# Minibinder mutations against a NusG-like N-terminal domain

The site on this target, a NusG-like N-terminal domain-containing protein from Bacteroidales, poses a problem of mixed chemistry. Its helices present largely nonpolar side chains, while the neighboring loops and strands add hydroxyl groups, charges and backbone peptide groups. A binder must bury the nonpolar surface without stripping water from polar groups that it cannot pair.

Target sequence: MNDFHTPVQDRPLWFVMRDLKRCNAKQPAYKLFKDLGMEVFTPMVWKLSVKHGKRCREEVPFIQDLLFVNGTRLAVDPIVEKYNTVQYRYLRGGYKIPMTVRETDMQRFIHAVESSENPCYYTPEEISSDMIGRKVRIVGGPLDGYEGNLQKIQGAHIKRLFVELPSLLAAAVEVQPEYIQLL

Starting binder sequence: GYEELKKLVEGMTAENTIELLAQIVAFKGDKEAEKLYEEMKKYYDKGDEKKFEEVMDKLLKRLSQ

In silico complex, binder last:
Amino acid sequence: MNDFHTPVQDRPLWFVMRDLKRCNAKQPAYKLFKDLGMEVFTPMVWKLSVKHGKRCREEVPFIQDLLFVNGTRLAVDPIVEKYNTVQYRYLRGGYKIPMTVRETDMQRFIHAVESSENPCYYTPEEISSDMIGRKVRIVGGPLDGYEGNLQKIQGAHIKRLFVELPSLLAAAVEVQPEYIQLL
Amino acid sequence: GYEELKKLVEGMTAENTIELLAQIVAFKGDKEAEKLYEEMKKYYDKGDEKKFEEVMDKLLKRLSQ
């Protein structure tokens, strides 16, 4: 080791990461980071598949090559260096700055989707203006203090609030009508 | 698991290893792992490389349970 004594660690960030492995890989990046004991998030959805002639359900990432890892550069860089199928996503520009999500934005998103039984996920490209309803504030319940647009669905009795990680993904999560305050 | 984590740290500096294990310990909230981490850090600060590596291996095994 070049220097046995080291400087104080930096605060962890939520890095936006890419998984370059094929969708049917044995150890996708989110499992790799979990196996290493690190905090990781990627929205999961159920997919119907056929194995050995039988139908079964399996849980897979909503976006195969997208995950979020909580760590410092010092902790994550060695992993990116060792596993060539894992990469940071970078901000556009000349400096190769890793893309991150603010801790508060990430925790708000995770809390919203984990508080909902059936979140509906969307990429930015999947959201059209005709899906965007009234802007509201949630007053009460597990999503107290959240602000966002209701999802506009013809004929639906269930109200859903859009919660976003800007430019990355959105979730429509169920909210009770009695907690909705129009803005 | 243990083997994956051990393989990763074998190629790392002590600085990167300390940072990685600090984050894993903090995330898991395991009190015994916290004690082992503090012991490992103490031997690092003293420059006792042999004891540092011995405690580190105990910590890796604990974190993999």

All structures and binding outcomes here are computed by a model, not measured. The starting design, a helical minibinder of 65 residues, has no reliably predicted binding mode. Each variant is made from, and compared with, the template, meaning the best design up to that point. Mutations are always in the binder.

## Asn16Gln and Glu19Ser

Asn16Gln and Glu19Ser, both in helix 2, together give a predicted gain. The complex now has a defined geometry, with Gln16 lying against the target's Leu74 and Pro78, and Ser19 hydrogen bonding to Thr72 while touching Leu74. Glutamine's extra methylene may help it reach the nonpolar surface, and serine brings a small, uncharged hydroxyl to Thr72. The two contributions cannot be separated. This variant becomes the template.

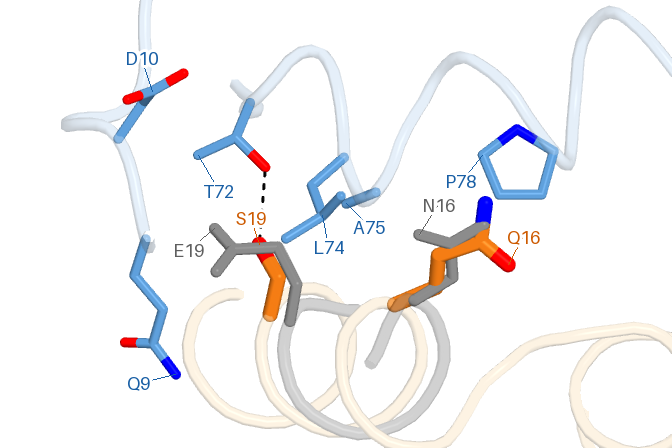
Asn16Gln and Glu19Ser with target Thr72, Leu74, Ala75 and Pro78, showing old side chains in gray, new ones in orange and target residues in blue. In every panel, a dashed line is a polar contact in that particular model; the text goes by what most predictions agree on, which may be fewer bonds.

## Glu15Gln

With Glu15Gln in helix 2, the design is less likely to bind, by the model. Glu15 only grazes the target's Leu74, yet replacing its carboxylate with an amide leaves the binder without a dependable placement. So marginal a contact does not explain the result.

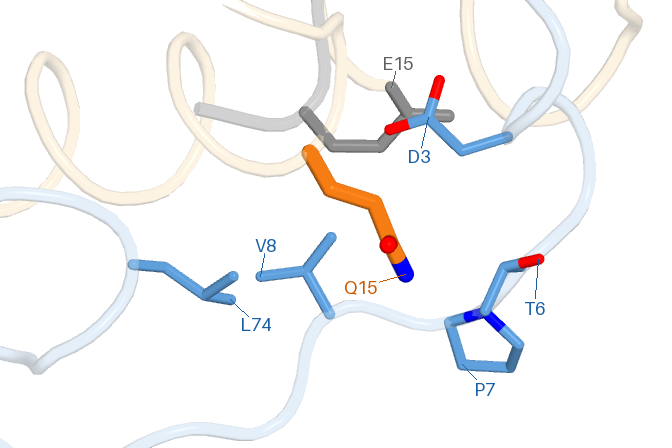
Glu15Gln with target Thr6, Pro7, Val8 and Leu74.

## Leu20Val and Tyr37Met

Combining Leu20Val in helix 2 with Tyr37Met in helix 3 is predicted to be deleterious, and the binding mode becomes uncertain. In the template, Leu20 rests on the target's Met38 and Ala75, whereas Tyr37 makes no consistent contact. Valine is shorter and less suited to a helix, which could loosen this packing, but an effect of Met37 on the binder's fold is also possible.

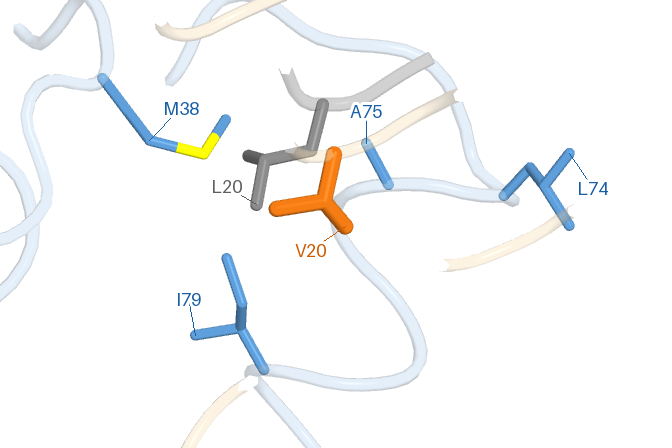
Leu20Val with target Met38, Leu74, Ala75 and Ile79.

## Leu8Tyr and Ser19Thr

A large predicted loss follows Leu8Tyr in helix 1 together with Ser19Thr in helix 2. Leu8 sits among the target's Leu36, Ile79 and Lys82, and Ser19 pairs with Thr72 beside Leu74. The model can no longer place the variant with confidence. A phenol ring may be too bulky for the leucine's site, or threonine's added methyl may crowd Leu74; neither mutation is tested alone.

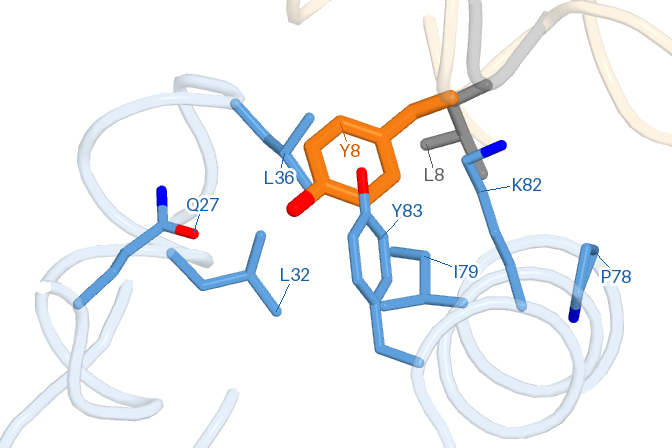
Leu8Tyr, with the variant laid onto the template's pose, near target Leu32, Leu36, Ile79 and Lys82.

## Leu5Asn

Leu5Asn in helix 1 is predicted to be very harmful. Leu5 just brushes the target's Leu36, but with asparagine no clear binding mode remains. Because the lost contact is so light, the cause may lie within the binder, where a short polar residue of low helix propensity could unsettle helix 1.

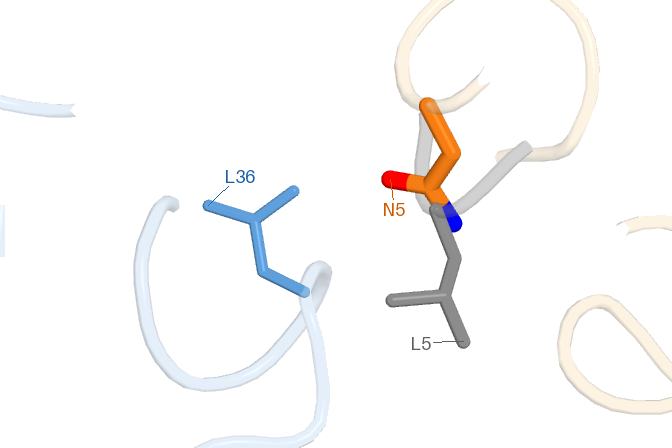
Leu5Asn with target Leu36.

## Glu49Lys

The charge reversal Glu49Lys in helix 4 is predicted to be beneficial. Glu49 has no persistent partner on the target, while Lys49 leans on Phe4 near the target's N-terminus. Lysine's methylene chain can lie against an aromatic ring, which may account for the effect, although the altered charge could also matter. Lys49 is carried into the new template.

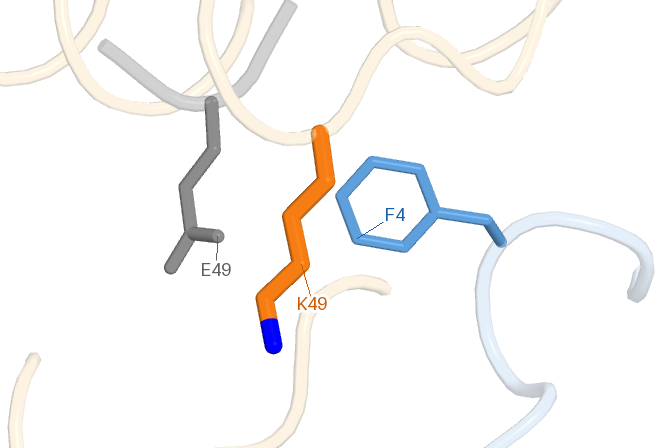
Glu49Lys with target Phe4.

## Leu5Tyr

Leu5Tyr is predicted to be neutral. In place of leucine's glancing contact, Tyr5 packs against the target's Leu36 and hydrogen bonds to its backbone, with no net benefit. Taken with Leu5Asn, this suggests that the position needs a sizable, mostly nonpolar side chain more than it needs closer contact with the target. The template keeps Leu5.

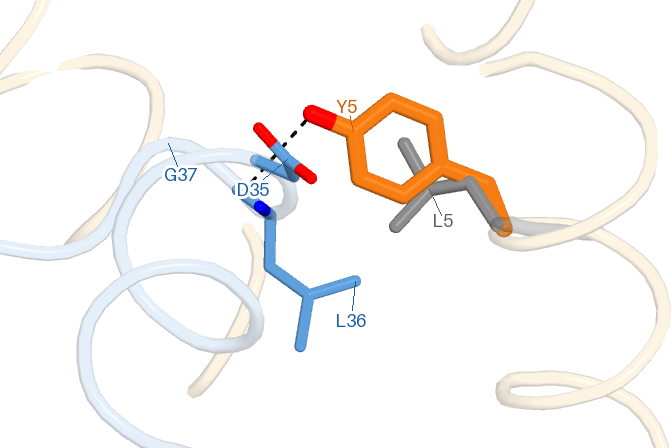
Leu5Tyr with target Asp35, Leu36 and Gly37.

## Glu15Tyr and Phe27Tyr

The helix 2 pair Glu15Tyr and Phe27Tyr yields a predicted loss. In the current template, Glu15 touches and hydrogen bonds to the target's Thr6. Tyr15 instead lies on Leu74, and the binder's Gln16 loses its contact with that residue, so the ring may simply displace an existing interaction. Tyr27 covers the target's Met38 and Glu39 as Phe27 does, though a cost from its hydroxyl cannot be excluded.

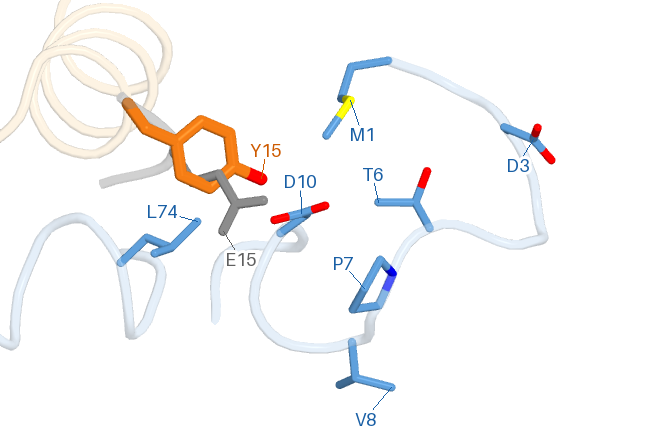
Glu15Tyr with target Thr6, Val8, Asp10 and Leu74.

## Met12His

By the model, Met12His makes the design much less likely to bind. Met12, in the loop between helices 1 and 2, rests on the target's Pro78, and the histidine variant has no well-defined position on the target. A flexible, nonpolar methionine probably molds to the proline ring better than a rigid, polar imidazole can.

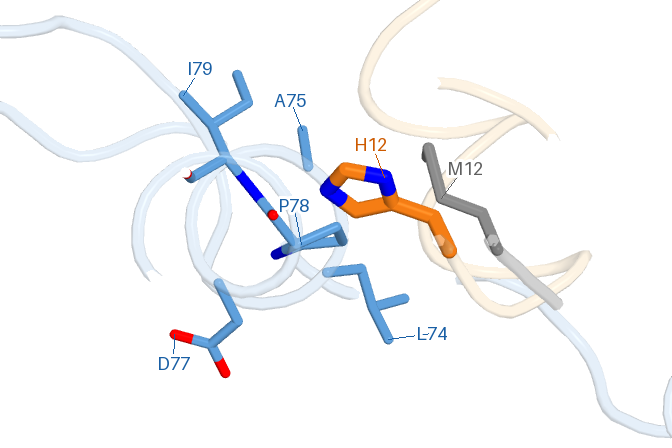
Met12His, with the variant laid onto the template's pose, near target Leu74, Asp77, Pro78 and Ile79.

## Phe27Asn

Phe27Asn in helix 2 is predicted to be helpful. Phe27 lies across the target's Met38 and Glu39, whereas Asn27 hydrogen bonds to the backbone of Gly37. Elsewhere, the binder's Ile24 gains contact with Leu36, and Gln23 gives up a hydrogen bond to Thr72. A small amide seems to suit this loop better than an aromatic ring, perhaps by pairing with its backbone and letting the helix settle differently. The variant replaces the template.

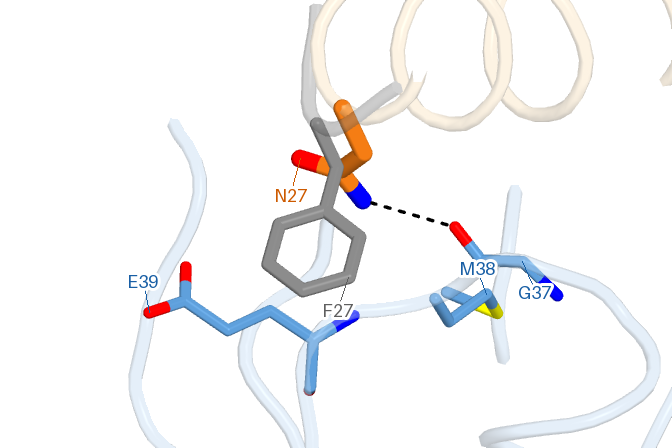
Phe27Asn with target Gly37, Met38 and Glu39.

## Ile24Ala

Shortening a helix 2 side chain with Ile24Ala brings a predicted loss. Ile24 spans the target's Leu36 and Gly37, but alanine reaches only Gly37. The missing nonpolar contact with Leu36 is the likely cause.

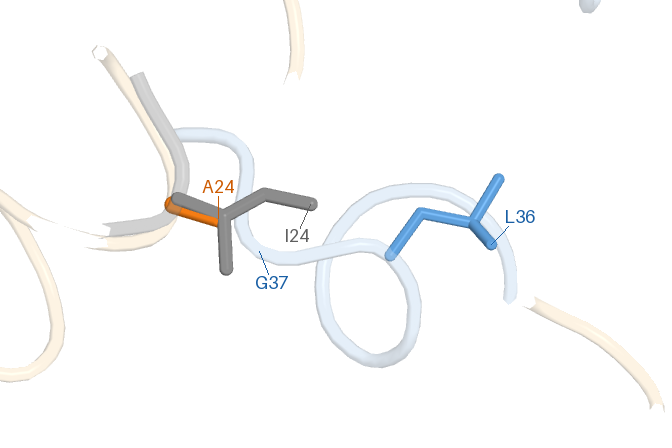
Ile24Ala with target Leu36 and Gly37.

## Gln23Leu

Gln23Leu, also in helix 2, produces a large predicted gain. Gln23, no longer hydrogen bonded to the target's Thr72, merely sits against Gly71. Leu23 keeps that contact and extends to Pro12, while the binder's Asn27 comes to rest on Glu39. The mutation plausibly exchanges a poorly paired amide for a nonpolar group that fits the space between proline and glycine. This design is the new template.

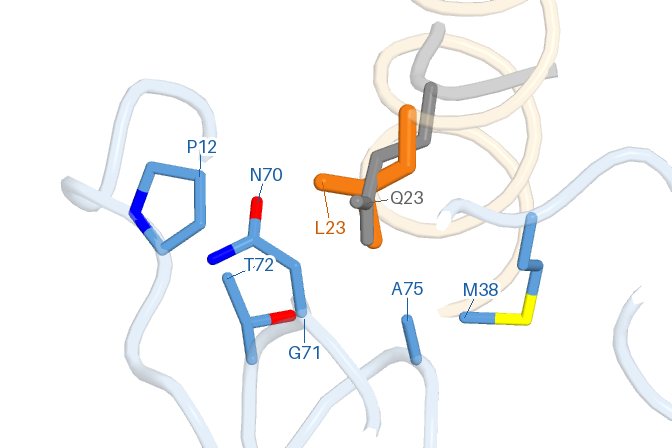
Gln23Leu with target Pro12, Met38, Asn70, Gly71 and Thr72.

## Lys7Asp

The predicted effect of Lys7Asp in helix 1 is neutral. Lys7 makes only a faint contact with the target's Lys82, and Asp7 forms a salt bridge with it. Exposed ion pairs often gain little over the hydration they replace, which may be the case here. Lys7 is retained.

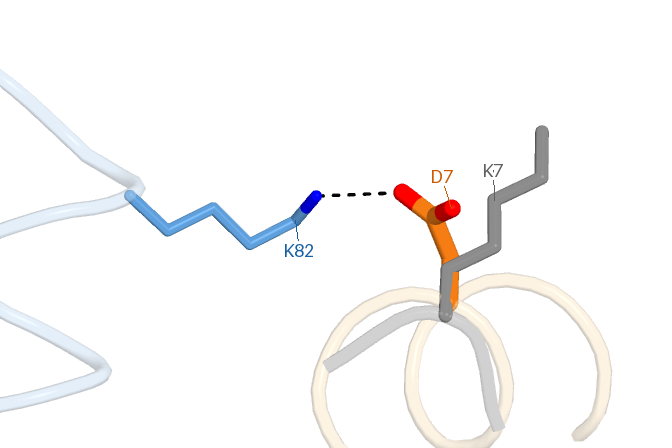
Lys7Asp with target Lys82.

## Leu23Tyr

Leu23Tyr is predicted to be strongly deleterious. Leucine fits against the target's Pro12 and Gly71, but tyrosine leaves the arrangement of the complex unresolved. The long, rigid phenol probably exceeds the space that accommodates glutamine or leucine.

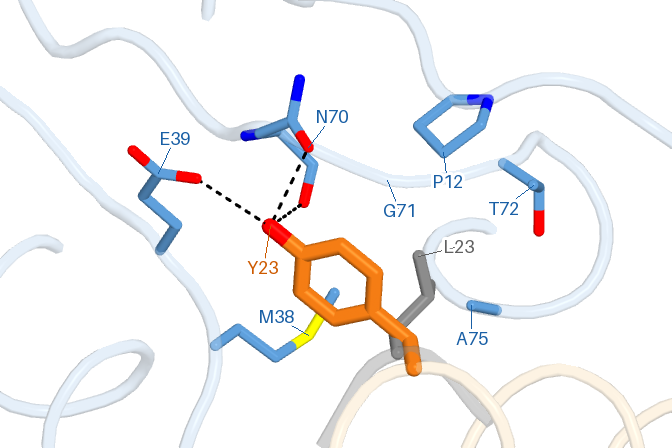
Leu23Tyr with target Pro12, Glu39, Asn70 and Gly71.

## Glu15Ala

Glu15Ala is predicted to be harmless, with no gain either, so the template is unchanged. Glutamate and alanine each only skim the target's Leu74 in this background. The carboxylate therefore appears dispensable here, and the predicted loss with Glu15Gln on an earlier template remains unexplained.

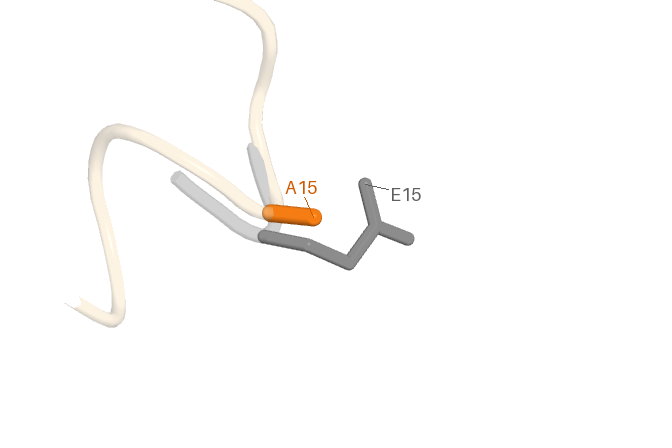
Glu15Ala, with no target residue close enough to be drawn.

## Glu3Phe

With Glu3Phe in helix 1, the design is about as likely to bind as the template, by the model. Neither side chain engages the target consistently, so the added ring has no evident partner to pack against. Glu3 stays.

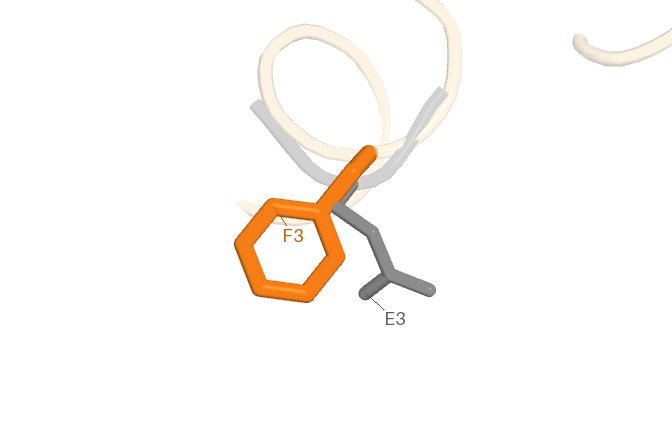
Glu3Phe, with no target residue near enough to appear.

## Leu23Lys

Leu23Lys results in a large predicted loss. Lys23 abandons leucine's contacts with the target's Pro12 and Gly71. It packs against Met38 and Asn70, hydrogen bonds to Asn70 and forms a salt bridge with Glu39, while the binder's Ser19 gains contact with Ala75. These interactions apparently do not repay the lost nonpolar fit and the cost of partly burying a charge.

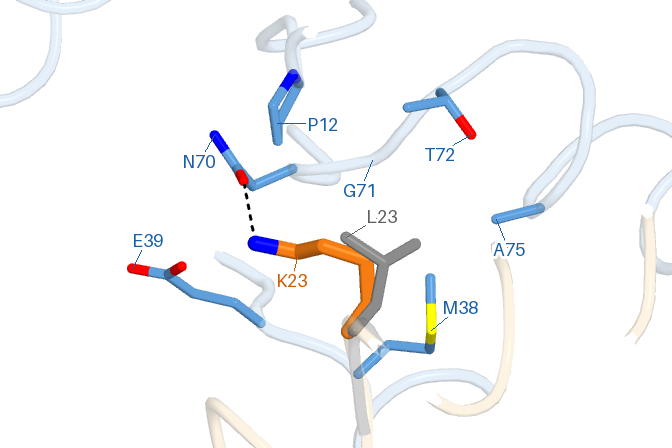
Leu23Lys with target Pro12, Met38, Glu39, Asn70 and Gly71.

## Ala22Gly

For Ala22Gly in helix 2, the prediction is neutral. Neither residue holds a contact with the target, and glycine's usual cost to helix stability is not apparent in the outcome. The template keeps Ala22.

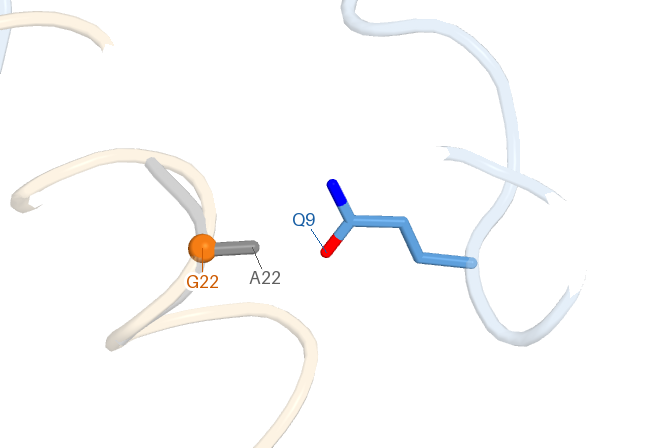
Ala22Gly with target Gln9.

## The final design and the target's preferences

The best design overall is the template established by Gln23Leu. It carries Asn16Gln, Glu19Ser, Gln23Leu, Phe27Asn and Glu49Lys, has a confidently modelled interface, and shows a large predicted gain over the start.

Final binder sequence: GYEELKKLVEGMTAEQTISLLALIVANKGDKEAEKLYEEMKKYYDKGDKKKFEEVMDKLLKRLSQ

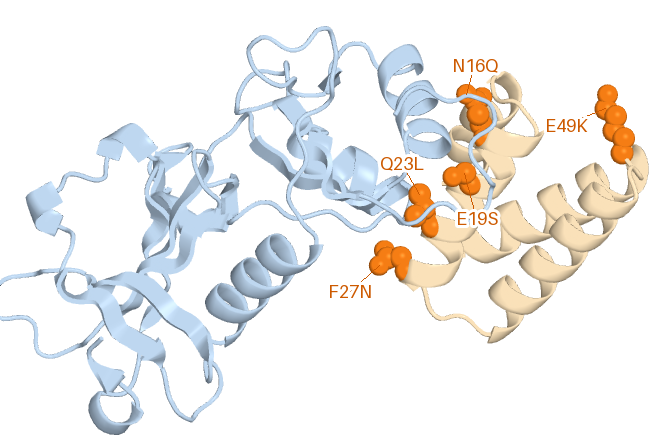
The final complex, with the target in pale blue, the binder in pale orange and side chains that differ from the start as orange spheres.

The predictions favor an interface carried by the binder's helix 2, with support from helix 1 and the loop between them, and built mainly from medium-sized nonpolar side chains. Single mutations support Leu23 against the target's Pro12 and Gly71, Ile24 against Leu36 and Gly37, and Met12 against Pro78. Leu8 on Leu36, Ile79 and Lys82, and Leu20 on Met38 and Ala75, fit the same pattern, although they are tested only in double mutants. The binder's Ile18 adds an untested contact with Val8.

Among polar residues, the model favors small, uncharged hydrogen-bonding groups: Asn27 at the target's Gly37 backbone, and Ser19 at Thr72, the latter introduced jointly with Gln16, which lies on Leu74 and Pro78. The binder's Glu4 also hydrogen bonds to Tyr83, but its value is untested. Lys49 is predicted to help when introduced, though its contact with Phe4 is not part of the final interface.

The predictions disfavor a bulky ring or a positive charge at binder position 23, truncation at 24, histidine at 12 and a short polar residue at 5. They show no benefit from an added hydrogen bond at 5, a salt bridge at 7 or an aromatic group at 3. For this target, the model favors close nonpolar fit and well-placed neutral hydrogen bonds over simply adding contacts.